# Designing a minibinder against an Undibacterium porin

The target is a porin family protein from Undibacterium.

Target sequence: MLKKVAVALTLVAAFASAQAQSNNAFYAGADIGNTKVDGLDSADKLSYGIFGGYKFNDNVAAELNVRHLAKWNSVNVSQTGLSVLGIVPVSKEFSVYGRLGYNNLSASASSGNTTVTASTSGALYGVGVNFQVNKEVGIRAEYQRPASDTKNFSVGVHYSF

Starting minibinder: DYHVKITFLNPNPNPGSIPIIEYYYQLLKDAENDPEKRKEILKEFREALEEKGYKVKFEVEDN

Nothing here was measured in a lab: the structures and all changes in binding are computed predictions.

## Step 1: P13→G

Replacing the binder's P13 with glycine is expected to reduce affinity sharply. The proline sits in a loop and rests against target T120, while the variant cannot be placed reliably on the target. Glycine offers no side chain and frees the backbone, so the loop may lose both a foothold and its shape. The starting sequence remains the working design.

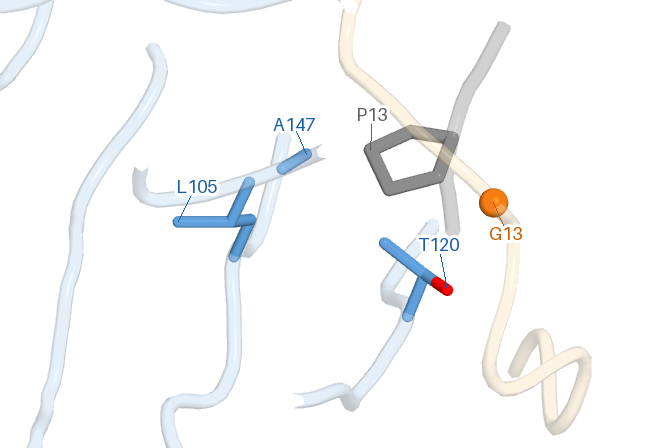
P13→G near target L105, T120 and A147, with the old side chain in gray, the new in orange and the target's residues in blue. The close-ups each come from a single predicted structure, whose polar contacts are dashed; some don't hold up in repeat predictions, and the text doesn't count them.

## Step 2: V4→P and Y25→T

A large drop in expected affinity follows this pair, and the binding mode becomes uncertain. V4, in the binder's first strand, forms backbone hydrogen bonds with target T115 and T117. Y25, in its first helix, covers target S74, A109, S110 and V116 and hydrogen-bonds to the backbone of S110 and S111. Proline lacks the amide hydrogen needed for strand pairing, and threonine lacks tyrosine's reach, so either could be responsible.

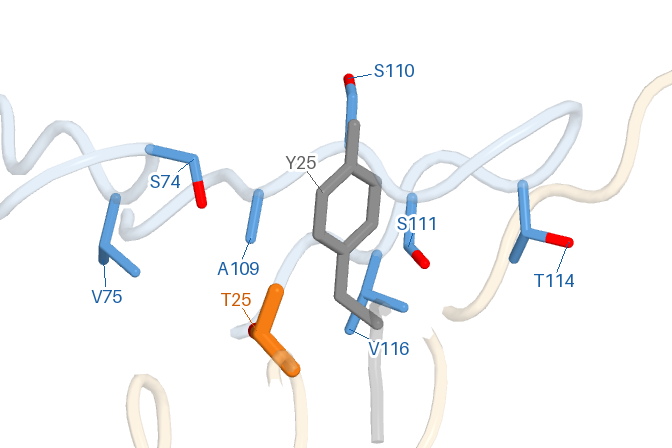
Y25→T, with target S74, A109, S110, S111 and V116.

## Step 3: L28→M

Methionine here is expected to reduce affinity greatly. L28, in the binder's first helix, only grazes target T114 and V116, and methionine grazes just T114. Binder E22 even gains a contact with target W72. These small changes do not explain so large a loss.

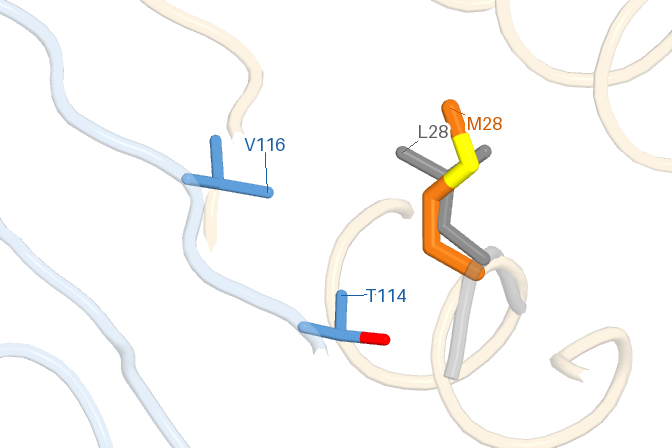
L28→M beside target T114 and V116.

## Step 4: E32→F

Expected affinity stays about the same with phenylalanine. The binder's loop residue E32 makes only a glancing contact with target N113, whereas the ring settles against it. Binder Y25 and K29 also reach target T114, but binder R38 loses its hydrogen bond to that residue. Gains and losses may cancel, and E32 stays.

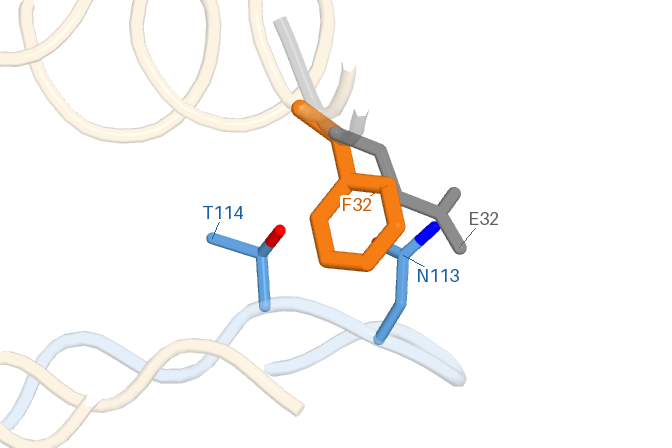
E32→F next to target N113 and T114.

## Step 5: E32→L

Leucine at the same position is expected to reduce affinity. It too leans on target N113 and costs binder R38 its bond to target T114, but the extra contacts seen with phenylalanine do not appear. The lost bond plausibly goes uncompensated this time.

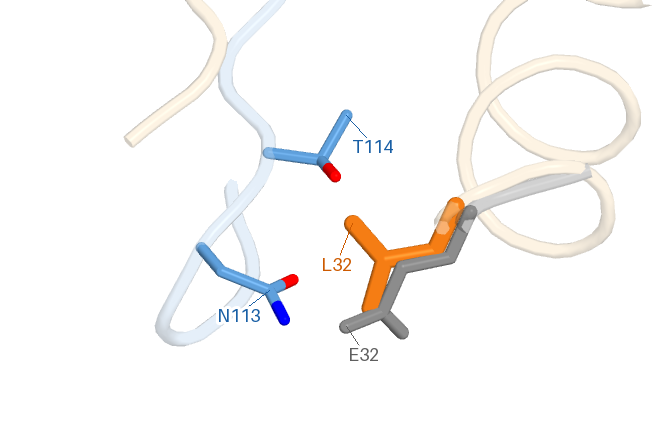
E32→L next to target N113 and T114.

## Step 6: P13→N

This replacement is expected to enhance affinity, and it enters the working design. Where proline touched target T120, asparagine lies against S148 in a target loop, and binder E22 picks up target W72. A polar amide is a reasonable neighbor for serine, although no new hydrogen bond appears to account for the gain.

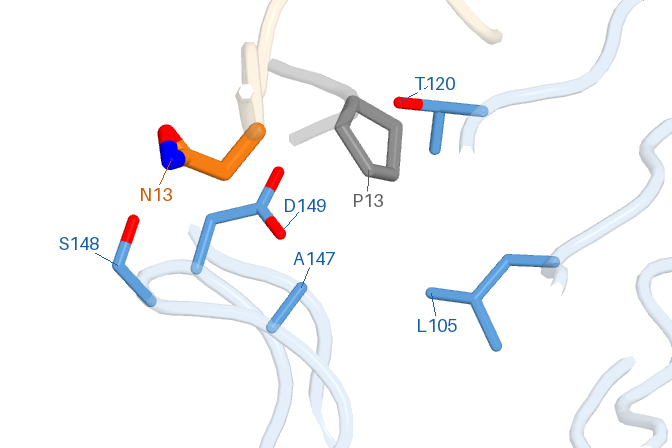
P13→N among target L105, T120, A147, S148 and D149.

## Step 7: E22→M and Y25→W

Together, these are expected to reduce affinity substantially. E22, in the binder's first helix, touches target W72, N73 and S74 and hydrogen-bonds to S74, including its backbone. Methionine gives this up for a contact with target V75.

Tryptophan covers much the same patch as Y25, but bonds to the backbone of target T114 instead of S110 and S111. Binder Q26 also lets go of target S74. The loss of this polar network is a likely cause, though the replacements cannot be judged separately.

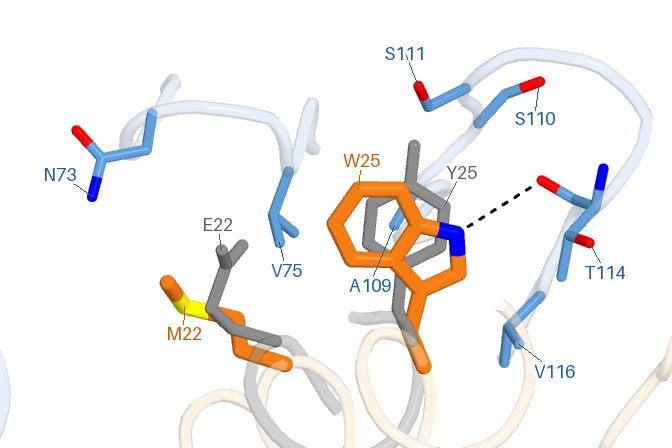
E22→M and Y25→W, with target N73, V75, A109, S110, S111, T114 and V116.

## Step 8: I6→W and N13→D

Expected affinity falls steeply with this combination, and no dependable bound structure emerges. Binder I6 pairs through its backbone with target T117 and S119, resting its side chain on A118, where tryptophan may be too bulky. Aspartate, replacing the asparagine beside target S148, could bring a negative charge near target D149. Either might do the damage.

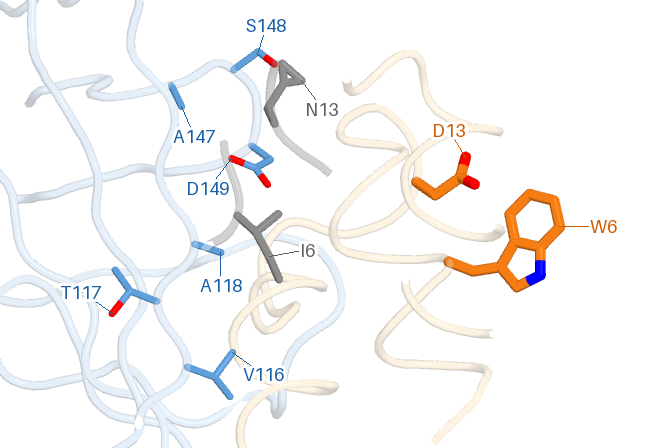
I6→W and N13→D, with the variant overlaid on the earlier design's pose, near target V116 to A118 and A147 to D149.

## Step 9: P15→L

Leucine in this binder loop position is expected to reduce affinity. Locally it looks attractive: proline touched target D38 and D149, while leucine reaches V37, V77, L105 and T150, and its backbone hydrogen-bonds to D149.

However, the binder's first strand slips by two residues. Its V4, I6 and F8 now pair with target N113, T115 and T117, and its Y2 loses its backbone bonds. The shifted pairing may cost more than the hydrophobic contacts return, and the working design keeps P15.

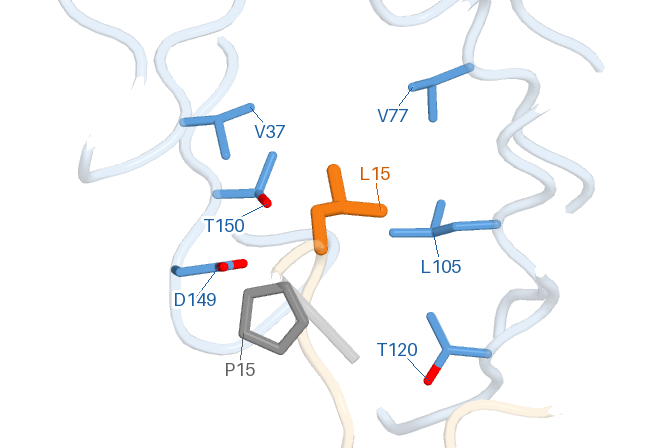
P15→L, with the old binder overlaid on the new pose, near target V37, V77, L105, D149 and T150.

## Step 10: V4→A and E22→D

Shortening both side chains is expected to reduce affinity severely, and it leaves the binder's placement unresolved. Alanine could still make V4's backbone bonds to target T115 and T117, but it favors strands less than valine does. Aspartate keeps E22's charge yet may fall short of target S74. Their separate effects are unknown.

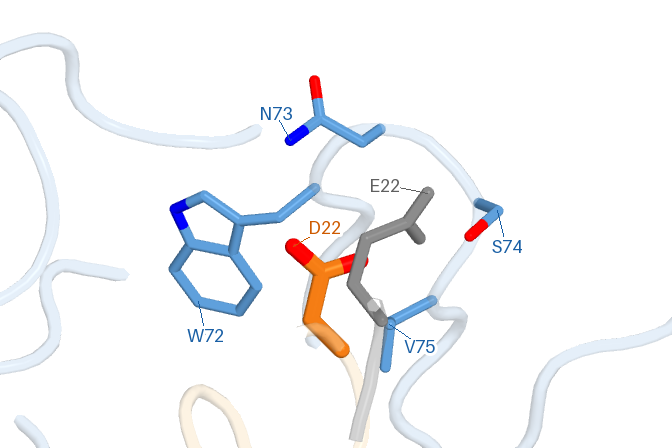
E22→D facing target W72, N73, S74 and V75.

## Step 11: Q26→F and L28→E

This pair brings a major reduction in expected affinity, with no trustworthy model of the complex. Phenylalanine cannot reproduce the hydrogen bond from binder Q26 to target S74. Glutamate puts a charge where L28 brushed target T114 and V116, and might also unsettle the binder's own fold. The blame could lie with either.

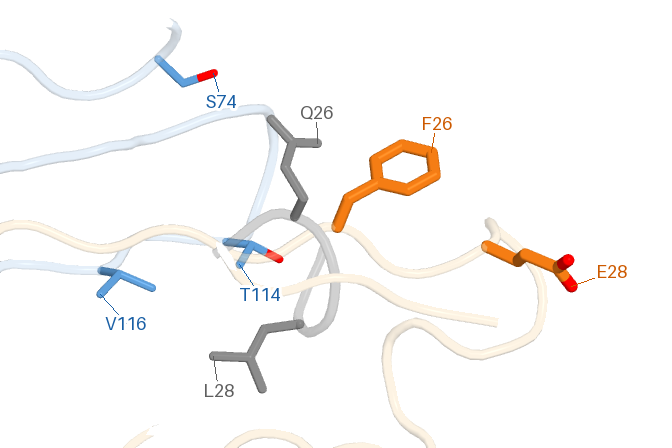
Q26→F and L28→E, with the variant overlaid on the earlier design's pose, near target S74, T114 and V116.

## Step 12: N13→Q and P15→L

The two replacements are expected to enhance affinity, and both join the working design. Asparagine merely touched target S148. The longer glutamine nestles among target L105, T120, S121, G122 and A147 and hydrogen-bonds to the backbone of S121, G122 and P146, while its own backbone bonds to S148.

Leucine trades proline's contacts for target V37, L105 and T150, plus a backbone bond to D149. This time the binder's strand keeps its pairing. The variant differs from that of step 9 only by glutamine, which suggests that Q13 anchors the loop so that L15 fits without the slip.

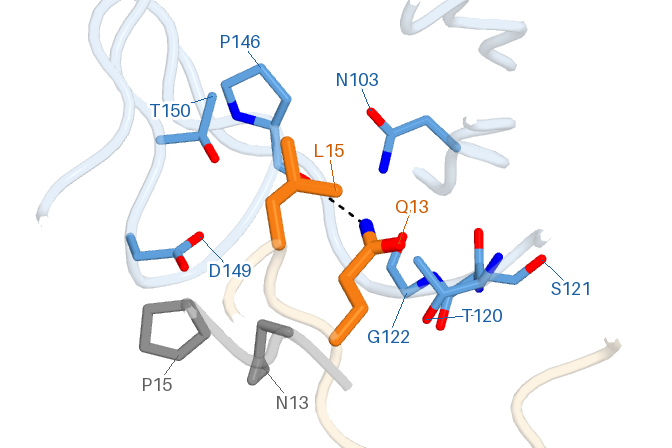
N13→Q and P15→L, with the old binder overlaid on the new pose, near target T120, S121, G122, P146, D149 and T150.

## Step 13: I6→L and L15→E

Affinity is expected to be greatly reduced by this pair. Leucine preserves the contacts of binder I6 with target T117, A118 and S119. Glutamate abandons L15's contacts with target V37, L105 and T150 and lies against D149, a like charge. Binder Q13 also loses its hold on target L105 and T120 and its bond to S121. The contacts point to glutamate, but a cost from I6→L cannot be excluded.

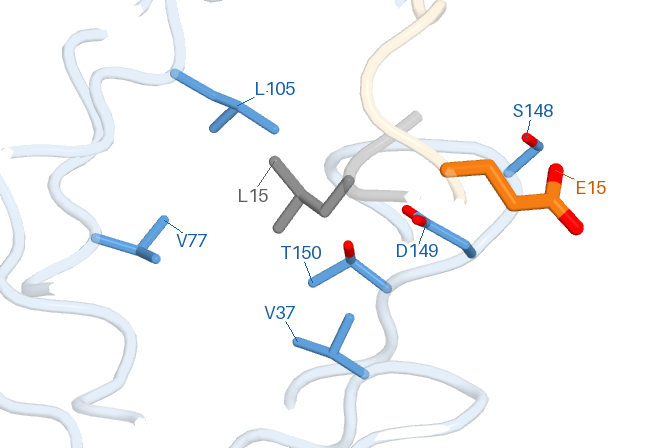
L15→E among target V37, V77, L105, D149 and T150.

## Step 14: L15→N

Asparagine is expected to reduce affinity relative to leucine. It retains the backbone bond to target D149 and hydrogen-bonds to T150, and binder N14 now touches D149. But the nonpolar contacts with target V37 and L105 disappear, as do binder Q13's bonds to target S121 and P146. With Q13 present, this site seems to prefer a hydrophobic side chain, so L15 stays.

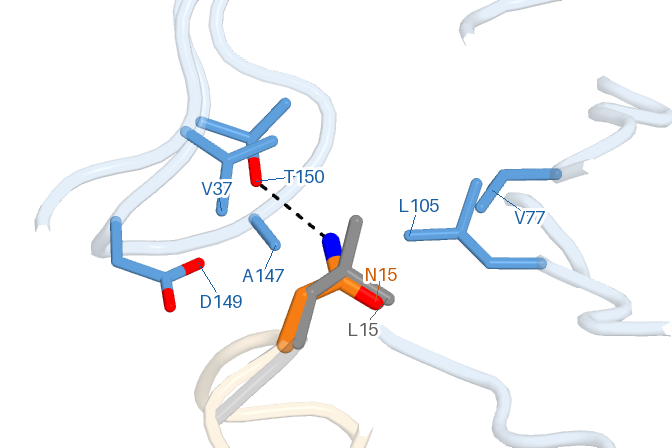
L15→N among target V37, V77, L105, D149 and T150.

## Step 15: Q13→N and G16→H

These loop replacements are expected to reduce affinity by a wide margin. Asparagine still touches target A147 and bonds to S148, but lacks glutamine's bonds to S121, G122 and P146. Histidine loses the backbone bond that binder G16 made to target D149 and only skims that residue.

The binder's strand slips again, with its V4 pairing to target N113. This echoes step 9, which also combined N13 with L15, although histidine may contribute here.

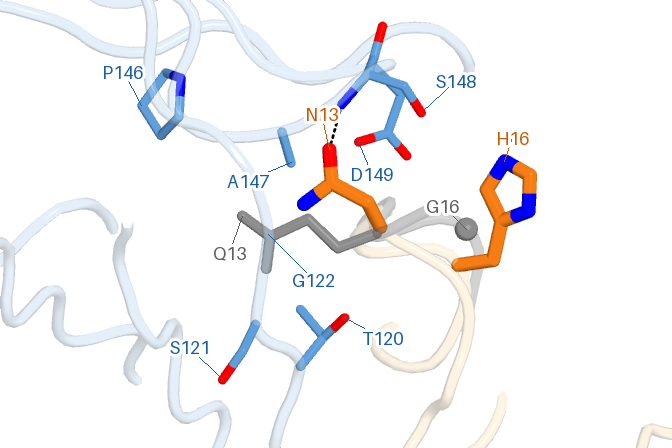
Q13→N and G16→H, with target T120 to G122 and P146 to D149.

## Step 16: Y25→M

A reduction in affinity is expected with methionine. It still touches target A109, S110 and V116, but loses tyrosine's contact with S74 and its bonds to the backbone of S110 and S111. Binder E22 also leaves target S74 for N73 and V75, while binder K29 reaches target S111. Nonpolar contact alone apparently cannot stand in for a ring tipped with a hydroxyl, and Y25 stays.

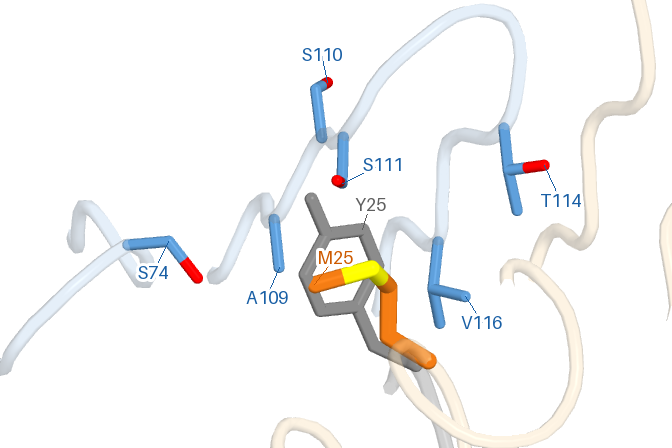
Y25→M against target S74, A109, S110, S111 and V116.

## The resulting design

The best design overall comes from step 12 and differs from the start by P13→Q and P15→L. It is expected to have much higher affinity than the starting binder, and its interface is predicted with confidence.

Final minibinder: DYHVKITFLNPNQNLGSIPIIEYYYQLLKDAENDPEKRKEILKEFREALEEKGYKVKFEVEDN

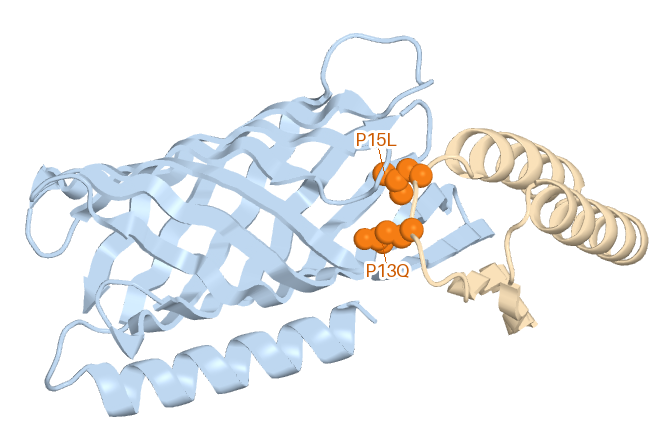
The final complex, with the target in pale blue, the binder in pale orange and the side chains that differ from the start as orange spheres.

## What this target wants from a binder

The predictions favor a binder strand whose Y2, V4, I6 and F8 pair through the backbone with the target's N113 to S119 stretch. Valine at 4 and isoleucine at 6 are the safest choices, though they were only replaced alongside other residues.

In the binder's loop, they favor glutamine at 13 to reach the backbone of target S121, G122 and P146, together with leucine at 15 against target V37 and L105. G16 adds a backbone bond to target D149. Leucine at 15 beside the shorter N13 is disfavored, as are glycine at 13 and polar side chains at 15.

Along the binder's first helix, I18 and P19 provide nonpolar contact with target L40 and W72. The models favor tyrosine at 25 for both packing and hydrogen bonding, and keeping the polar E22 and Q26 facing target S74. They also favor leaving L28 alone despite its slight contact. Above all, they argue against adding local contacts at the price of the strand pairing or the existing hydrogen bonds.